The target is a bacterial FeoA-like domain protein, from a family associated with ferrous iron transport: MIPLSMVEKGKKVKVLRFRGGKGLEARLQNLGIMQGAVLTVINNSGGPVIVSRDNSRIVLGKGISHKVIVEYI

The starting antibody Fv, numbered sequentially along each chain, is: VH: QVQLVQSGAEVKKPGSSVKVSCKASGGSFSESIFSWVRQAPGQGLEWMGGIILDFRIINYAQKFQGRVTITADESTSTAYMELSSLRSEDTAVYYCARLEYLYNTIKEIWGQGTMVTVSS VL: DIQMTQSPSTLSASVGDRVTITCRASRDIKPTLAWYQQKPGKAPKLLIYLASRLESGVPSRFSGSGSGTEFTLTISSLQPDDFATYYCQQTDSNGISTFGGGTKVEIK

Here is the predicted structure of the unmutated complex.
Amino acid sequence: MIPLSMVEKGKKVKVLRFRGGKGLEARLQNLGIMQGAVLTVINNSGGPVIVSRDNSRIVLGKGISHKVIVEYI
Amino acid sequence: QVQLVQSGAEVKKPGSSVKVSCKASGGSFSESIFSWVRQAPGQGLEWMGGIILDFRIINYAQKFQGRVTITADESTSTAYMELSSLRSEDTAVYYCARLEYLYNTIKEIWGQGTMVTVSS
Amino acid sequence: DIQMTQSPSTLSASVGDRVTITCRASRDIKPTLAWYQQKPGKAPKLLIYLASRLESGVPSRFSGSGSGTEFTLTISSLQPDDFATYYCQQTDSNGISTFGGGTKVEIK
């Protein structure tokens, strides 16, 4: 398991867990980023991480992408 | 500077237990992953288990399931590994390792090792 | 738990040689594989993580590659400081890790 902030462009990952409090977890879940969600990293150039979920794009800031724990699929 | 200081060497009799401590200084203790790795004399590295503090997840290698207990005390920034029902083949150096995820990289620090000798 | 088979177990080489060490997983694995160097009496030192990412401060002559079931550590030009034992380590999605059996690199 690794933070989403470390995943390179073009890779698919599954969301495992969230680092941080329940408030952050709830906000991410409202964006469709919950345990078991499959994300494709569209861009990760060291700033915000852009992911695709079911063809919807979501922009995650550096701090937030560090708190989303994923695994490669 | 981040350091891991382990408890001192121990000599144990078969059937007893040992509890090794690993005190962390510096860094964010609660955001760390601690692993316990042992190495018998002249042998390779063997992962025993680990604790992911933020998520309160504890994992054990199948070989040690039922004999190893990994805990942590956030108030003292100390991780613990306890191995029970000791046998002579448990004679090894026991290491703790601390992993932190930085934004785009990792930081991994190892303790100095604790020799545990099991003899009758 | 995944089994990691590391080869060779011992390798004799001269300074300047290109050295390749292989780890094979018992099943297809994610690229959460690390390589460690260990010298006698010392704790292991991380060289490579995520199969191919060089740890800070590790010389660029070290590189890692591979995916699926086969992973390699390469030392492009062996230096005197590189005589040591090398281990691979895989970590699964549950956080359970397995080390390879090790490769001792000795001076020829």
């Amino acid at each position: 398991m690794i933070p989403l902030s470390m995943v390179e462009k073009g890779k698919k990952v599954k969301v495992l867990r969230f680092r941080g409090g329940k408030g952050l977890e709830a906000r991410l879940q409202n964006l469709g980023i919950m345990q078991g969600a499959v994300l494709t990293v569209i861009n990760n150039s060291g700033g915000p991480v852009i992911v695709s979920r079911d063809n919807s794009r979501i922009v995650l800031g550096k701090g937030i992408s560090h708190k989303v724990i994923v695994e490669y699929i | 500077q981040v350091q891991l200081v382990q408890s001192g060497a121990e000599v144990k009799k078969p059937g007893s237990s040992v509890k090794v401590s690993c005190k962390a200084s510096g860094g964010s203790f609660s955001e760390s992953i601690f692993s316990w790795v042992r190495q018998a004399p002249g042998q390779g590295l063997e992962w025993m288990g680990g604790i992911i503090l933020d998520f309160r997840i504890i994992n054990y290698a199948q070989k040690f399931q039922g004999r190893v207990t990994i805990t942590a005390d956030e108030s003292t920034s100390t991780a613990y590994m306890e191995l029970s029902s000791l046998r002579s083949e448990d004679t090894a150096v026991y290491y703790c390792a601390r992993l932190e995820y930085l934004y785009n990289t990792i930081k991994e620090i190892w303790g100095q090792g604790t020799m545990v000798t099991v003899s009758s | 738990d995944i089994q990691m088979t590391q080869s060779p177990s011992t390798l004799s080489a001269s300074v300047g040689d290109r050295v390749t060490i292989t780890c094979r997983a018992s099943r297809d694995i994610k690229p959460t594989l690390a390589w460690y160097q260990q010298k006698p009496g010392k704790a292991p030192k991380l060289l490579i993580y995520l199969a191919s990412r060089l740890e800070s401060g590790v010389p660029s002559r070290f590189s890692g590659s591979g995916s699926g079931t086969e992973f390699t550590l390469t030392i492009s030009s062996l230096q005197p400081d590189d005589f040591a034992t090398y281990y691979c380590q895989q970590t699964d999605s549950n956080g359970i890790s397995t080390f390879g059996g090790g490769t001792k690199v000795e001076i020829k």

The site joins the target's N-terminal stretch (Met1 to Glu8), a strand and loop at Arg17 to Arg19, a helix bearing Lys62 and His66, and the C-terminal end. Heavy CDR-H2 covers Met1 and the arginines, CDR-H3 lies between the N-terminal stretch and the helix, and the light chain meets Ile2, Met6, Glu8, Glu71 and Tyr72. Below, residues marked heavy or light are the antibody's, and the rest are the target's. All structures and binding effects here are computed, and none has been measured.

The first candidate is heavy Thr105Gly, at a CDR-H3 residue that only grazes Met6. The modelled interface is essentially unchanged, and the parent sequence stays. Glycine remains at the fringe of Met6 while a few contacts shift elsewhere, so the threonine side chain seems to contribute little.

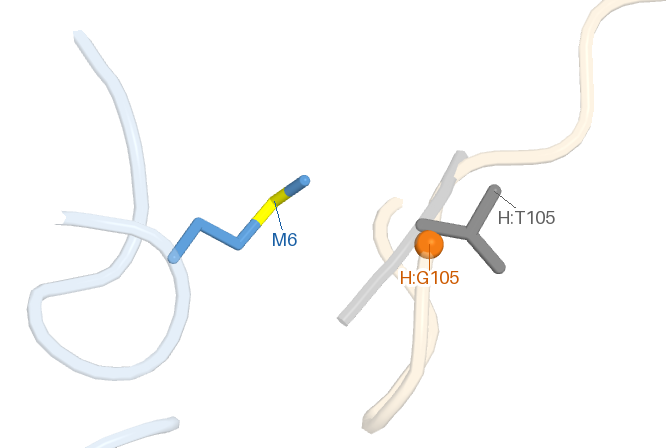
Heavy Thr105Gly beside Met6, with the old side chain gray, the new one orange and target residues blue. Here and below, any dashes link polar atoms that lie close in one sampled model; the text follows the consensus of the predictions, so the two can differ.

Next comes heavy Asp54Glu/heavy Tyr101Phe/light Gly95Tyr. Heavy Asp54 forms a salt bridge with Arg19, and light Gly95, in CDR-L3, has no stable contact. Heavy Tyr101 rests against Ile2, Pro3 and Met6, hydrogen bonds to the Met1 backbone, and binds His66 through its own backbone. The candidate outperforms in silico and becomes the parent sequence. Heavy Glu54 keeps the salt bridge, and heavy Phe101 gives up only the Met1 bond. Light Tyr95 now lies against Met1 and bonds to its backbone. That added surface is a plausible source of the gain, though the substitutions are not separated.

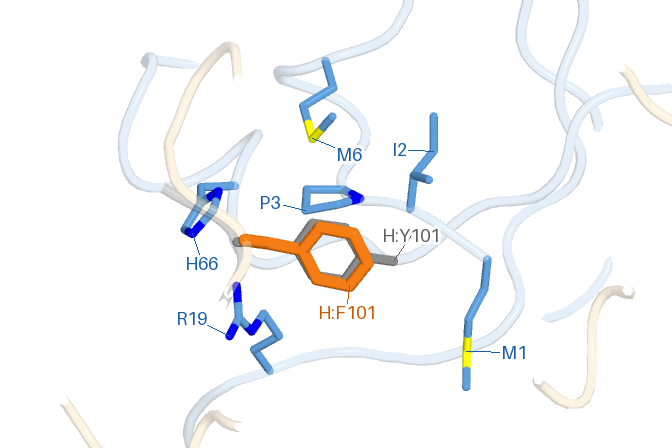
Heavy Tyr101Phe with Met1, Ile2, Pro3, Met6 and His66.

Heavy Lys107Arg/light Glu55Leu changes residues in CDR-H3 and CDR-L2 that have no lasting contact with the target. The modelled interface improves, and both substitutions are carried forward. Neither new side chain engages the target either, so the contacts leave this gain unexplained.

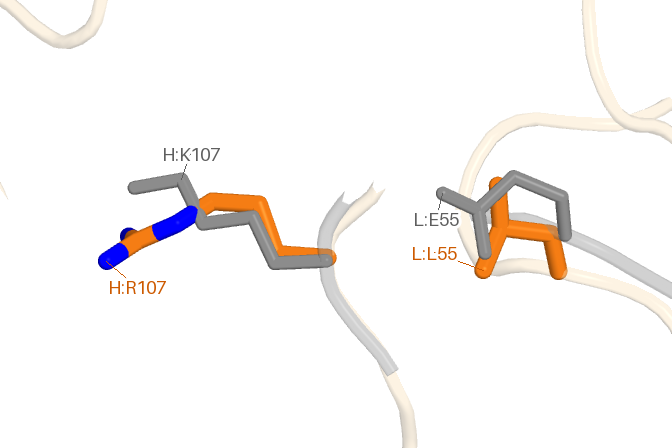
Heavy Lys107Arg/light Glu55Leu, with no target residue near enough to draw.

In heavy Glu54Val/heavy Thr105Pro, the first position holds the salt bridge to Arg19 and the second skims Met6. This candidate underperforms badly in silico and is dropped. It cannot be placed reliably on the target, so there are no new contacts to read. Valine cannot pair with arginine, and proline may distort CDR-H3 where glycine was tolerated; either could be responsible.

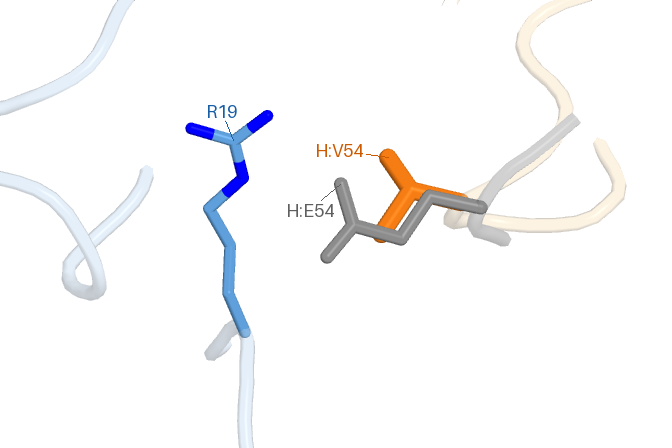
Heavy Glu54Val near Arg19, superposed on the parent's pose.

Heavy Glu31Leu/light Arg53Thr/light Tyr95Phe alters three loops. Heavy Glu31, in CDR-H1, brushes Arg19, and light Tyr95 lies against Met1. Light Arg53, in CDR-L2, forms a salt bridge with Glu8 and a hydrogen bond to the Met6 backbone. The candidate is predicted to bind more weakly, so the parent stands. Heavy Leu31 and light Phe95 keep roughly the old contacts, whereas the short, neutral light Thr53 loses both polar links, making it the likeliest cause.

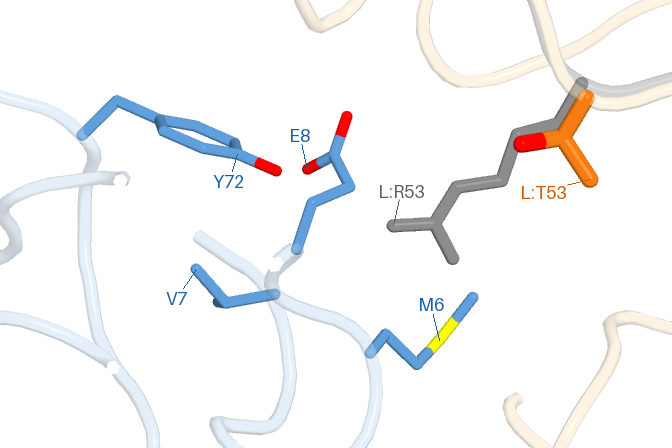
Light Arg53Thr with Met6, Val7, Glu8 and Tyr72.

The next candidate is heavy Phe55Ser/heavy Asn104Asp/light Ser93Asn. Heavy Phe55 nestles among Met1, Arg17, Phe18 and Ile69, heavy Asn104 is marginally in touch with Lys62, and light Ser93 hydrogen bonds to Glu71. The modelled interface deteriorates sharply, and none is kept. Heavy Ser55 reaches only Arg17, heavy Asp104 stays peripheral, and light Asn93 moves its hydrogen bond to the Tyr72 backbone. The light Arg53 salt bridge also goes. Taking a ring out of a largely hydrophobic patch probably costs most, although that change is not isolated.

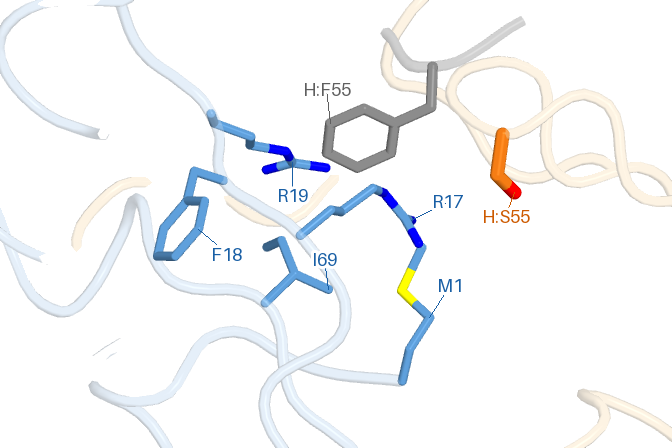
Heavy Phe55Ser with Met1, Arg17, Phe18, Arg19 and Ile69.

Light Thr32Asn replaces a CDR-L1 residue at the edge of Tyr72. It is predicted to bind more tightly and joins the parent sequence. The asparagine is just as peripheral, but light Arg53 gains a hydrogen bond to Tyr72 while light Ser93 lets go of Glu71. The benefit may therefore come indirectly, from how the light loops settle around the tyrosine.

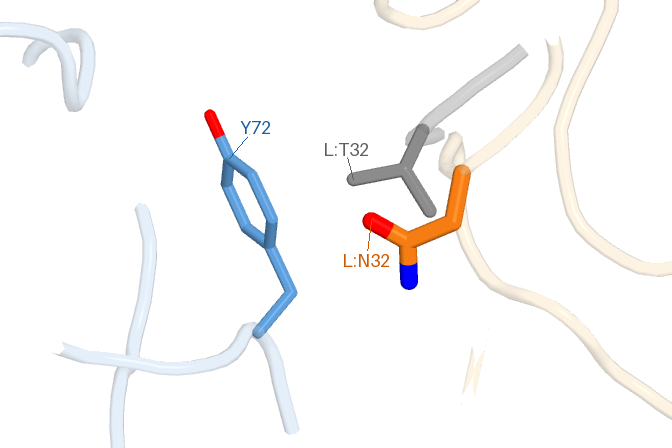
Light Thr32Asn beside Tyr72.

Light Thr91Ser removes a methyl group from a CDR-L3 residue with no persistent target contact. Here the modelled interface improves, and the serine is adopted. It makes no contact itself, but its neighbours form hydrogen bonds: light Ser93 to Glu71, light Asn94 to Arg17, and light Tyr95 to the Met1 backbone. Heavy Phe101 meanwhile loses Met6. The smaller residue plausibly lets CDR-L3 sit more comfortably.

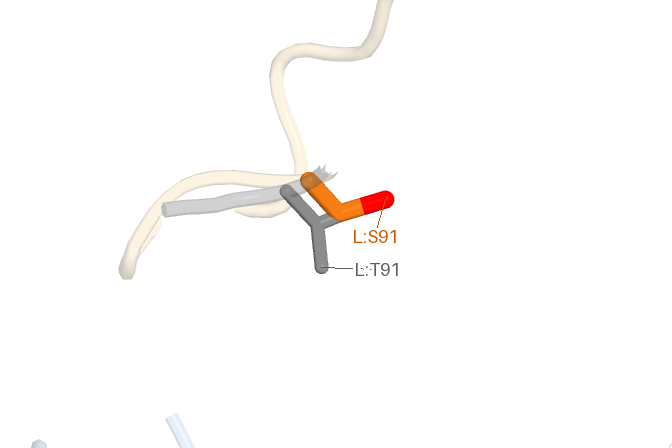
Light Thr91Ser, with no target residue within drawing range.

Light Tyr49Phe takes the hydroxyl from a framework residue that leans on Met6. The candidate performs much like the parent in silico and is not retained. The ring's contact with Met6 fades as heavy Phe101 regains its own, which may balance out.

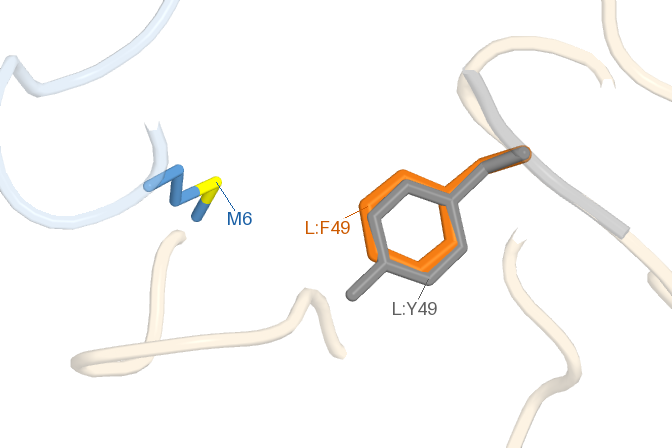
Light Tyr49Phe beside Met6.

Heavy Glu31Gln neutralizes a residue that, in the current parent, forms a salt bridge with Arg19. Predicted binding is about level, and the glutamate stays. Glutamine only brushes Arg19, and heavy Phe101 loses its backbone bond to His66. This salt bridge appears dispensable, perhaps because heavy Glu54 already pairs with the same arginine.

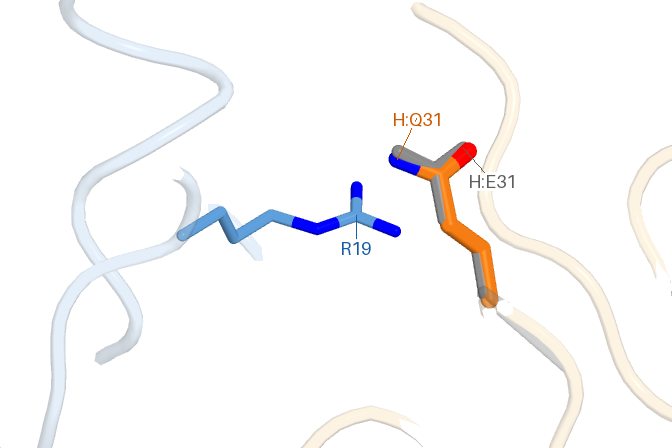
Heavy Glu31Gln beside Arg19.

In heavy Tyr103Phe/light Asn32Val, the tyrosine lies along Lys62 and His66, and the asparagine borders Tyr72. The pair underperforms in silico and is set aside. Heavy Phe103 keeps its helix contacts and light Val32 presses closer to Tyr72, but the hydrogen bonds from light Arg53 to Tyr72 and light Asn94 to Arg17 disappear, as does heavy Phe55's contact with Phe18. Undoing the helpful asparagine may be the cost, though the lost hydroxyl cannot be excluded.

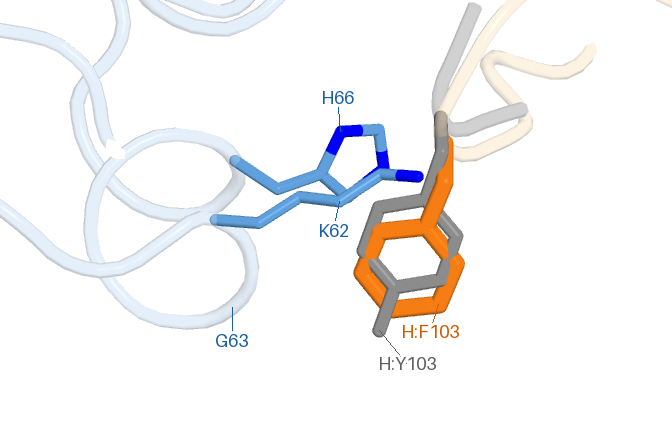
Heavy Tyr103Phe with Lys62, Gly63 and His66.

Heavy Tyr103Arg puts a positive charge in place of that same ring against Lys62 and His66. The modelled interface holds roughly steady, leaving the parent in place. Arginine makes only glancing contact with these residues and Ser5, and the heavy Phe101 bond to His66 lapses. An aromatic ring does not seem essential here.

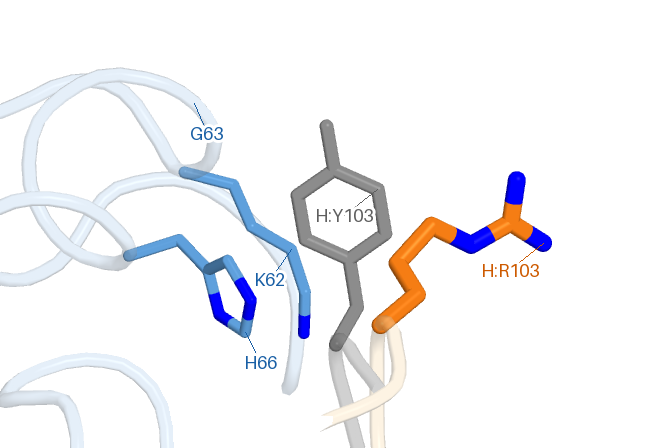
Heavy Tyr103Arg with Lys62, Gly63 and His66.

Heavy Phe101Asp changes the ring that covers Ile2 and Pro3, at the residue whose backbone bonds to His66. Predicted binding is far weaker, and the candidate is discarded. No trustworthy binding mode emerges. A short, charged side chain would be costly to bury against these nonpolar residues and could not replace the ring's surface.

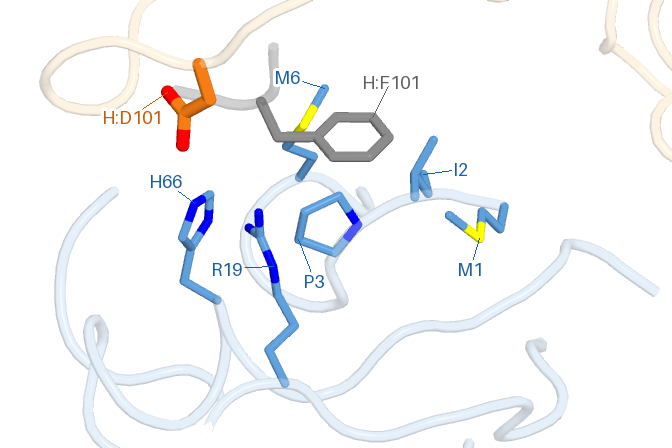
Heavy Phe101Asp superposed on the parent's pose, with Met1, Ile2, Pro3, Met6 and His66.

With light Arg53Glu/light Tyr95Phe, the arginine starts out linked to Glu8, Tyr72 and the Met6 backbone, and the tyrosine both touches and hydrogen bonds to Met1. The modelled interface deteriorates greatly, so the parent is kept. Light Glu53 loses those links and sets its negative charge near Glu8, while light Phe95 keeps the packing without the bond. Repulsion would explain why this setback exceeds the one with threonine, although both candidates carry other changes.

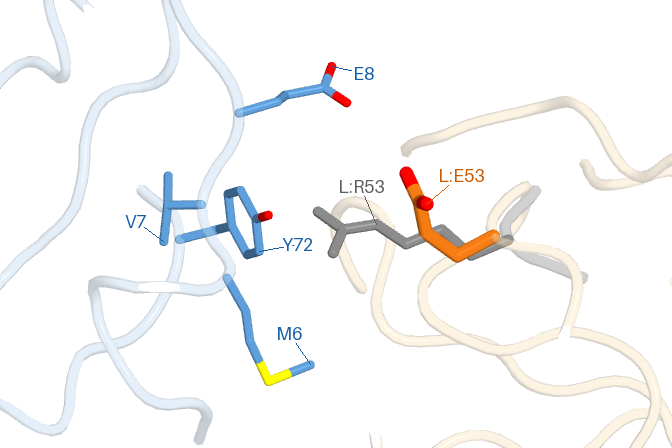
Light Arg53Glu with Met6, Val7, Glu8 and Tyr72.

Heavy Glu31Asp/heavy Phe101His shortens the acid paired with Arg19 and makes the ring over Ile2 and Pro3 smaller and more polar. The candidate is predicted to bind more weakly and goes no further. Heavy Asp31 falls out of contact. Heavy His101 touches Pro3 and Met6 and keeps the His66 bond, but loses Ile2, and nearby hydrophobic contacts loosen. Since glutamine showed that the heavy Glu31 salt bridge can be spared, histidine is the stronger suspect.

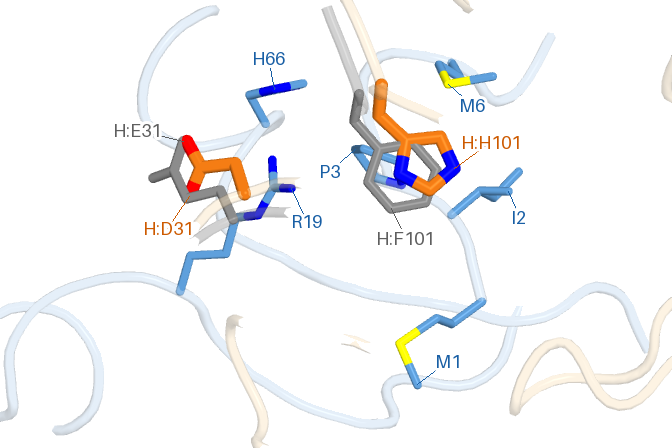
Heavy Phe101His/heavy Glu31Asp with Ile2, Pro3, Met6, Arg19 and His66.

Light Lys30Val replaces a CDR-L1 side chain that stretches across Tyr72 and Ile73. It underperforms by a wide margin in silico, and lysine stays. Valine reaches only Tyr72, and other contacts slip, including light Arg53 with Tyr72 and light Tyr49 with Met6. Length probably matters, and the positive charge may too, since Ile73 ends the modelled chain and would carry a carboxylate.

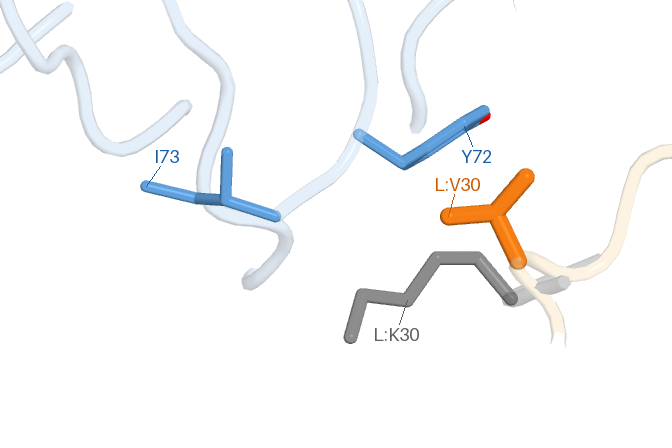
Light Lys30Val with Tyr72 and Ile73.

Heavy Phe101Ser/heavy Asn104Gln removes the ring from Ile2 and Pro3 and lengthens a residue that skirts Lys62. The modelled interface deteriorates, and the parent remains. Heavy Ser101 keeps Pro3 and the His66 bond but loses Ile2. Heavy Gln104 gains hydrogen bonds to Asn44 and the Ser5 backbone, while contacts with Met1, Met6 and Arg17 are lost elsewhere. The new polar links apparently do not repay the missing hydrophobic cover.

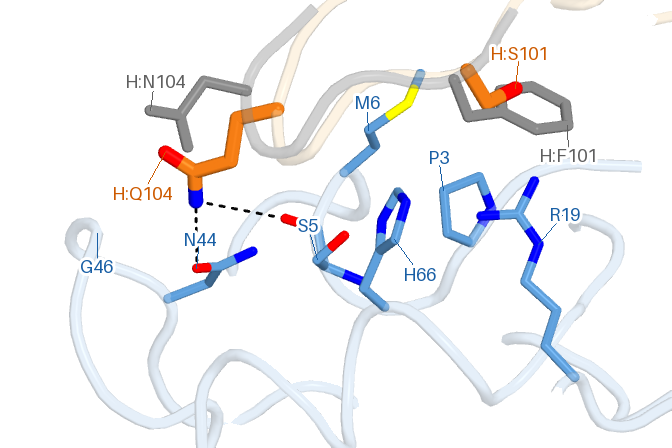
Heavy Phe101Ser/heavy Asn104Gln with Pro3, Ser5, Met6, Asn44 and His66.

The best design overall carries heavy Asp54Glu/Tyr101Phe/Lys107Arg and light Thr32Asn/Glu55Leu/Thr91Ser/Gly95Tyr. It is predicted to bind far more tightly than the start, with a confidently modelled interface: VH: QVQLVQSGAEVKKPGSSVKVSCKASGGSFSESIFSWVRQAPGQGLEWMGGIILEFRIINYAQKFQGRVTITADESTSTAYMELSSLRSEDTAVYYCARLEFLYNTIREIWGQGTMVTVSS VL: DIQMTQSPSTLSASVGDRVTITCRASRDIKPNLAWYQQKPGKAPKLLIYLASRLLSGVPSRFSGSGSGTEFTLTISSLQPDDFATYYCQQSDSNYISTFGGGTKVEIK

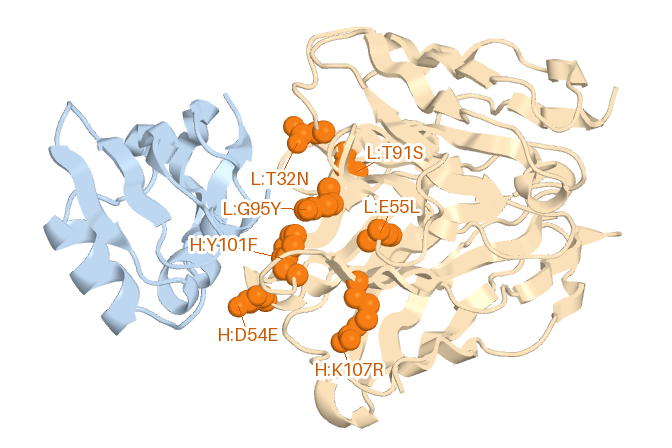
The final complex, with the target pale blue, the antibody pale orange and side chains that differ from the start as orange spheres.

Against this target, the predictions favor aromatic cover of the nonpolar centre, with phenylalanine at heavy 101 over Ile2 and Pro3, phenylalanine at heavy 55 against Met1, Phe18 and Ile69, and tyrosine at light 95 on Met1. Around it they favor arginine at light 53 for Glu8, a long lysine at light 30 over Tyr72 and Ile73, and an acid at heavy 54 for Arg19. Among these, only heavy 101 and light 30 are tested by single substitutions. Asparagine at light 32 and serine at light 91 help, apparently by positioning their neighbours, while heavy 31, 103 and 105 and light 49 each tolerate some change. The predictions argue against small or polar side chains at heavy 55 and 101, above all a charge at heavy 101. They also disfavor an acid facing Glu8, a short hydrophobe at light 30, and valine at heavy 54 combined with proline at heavy 105.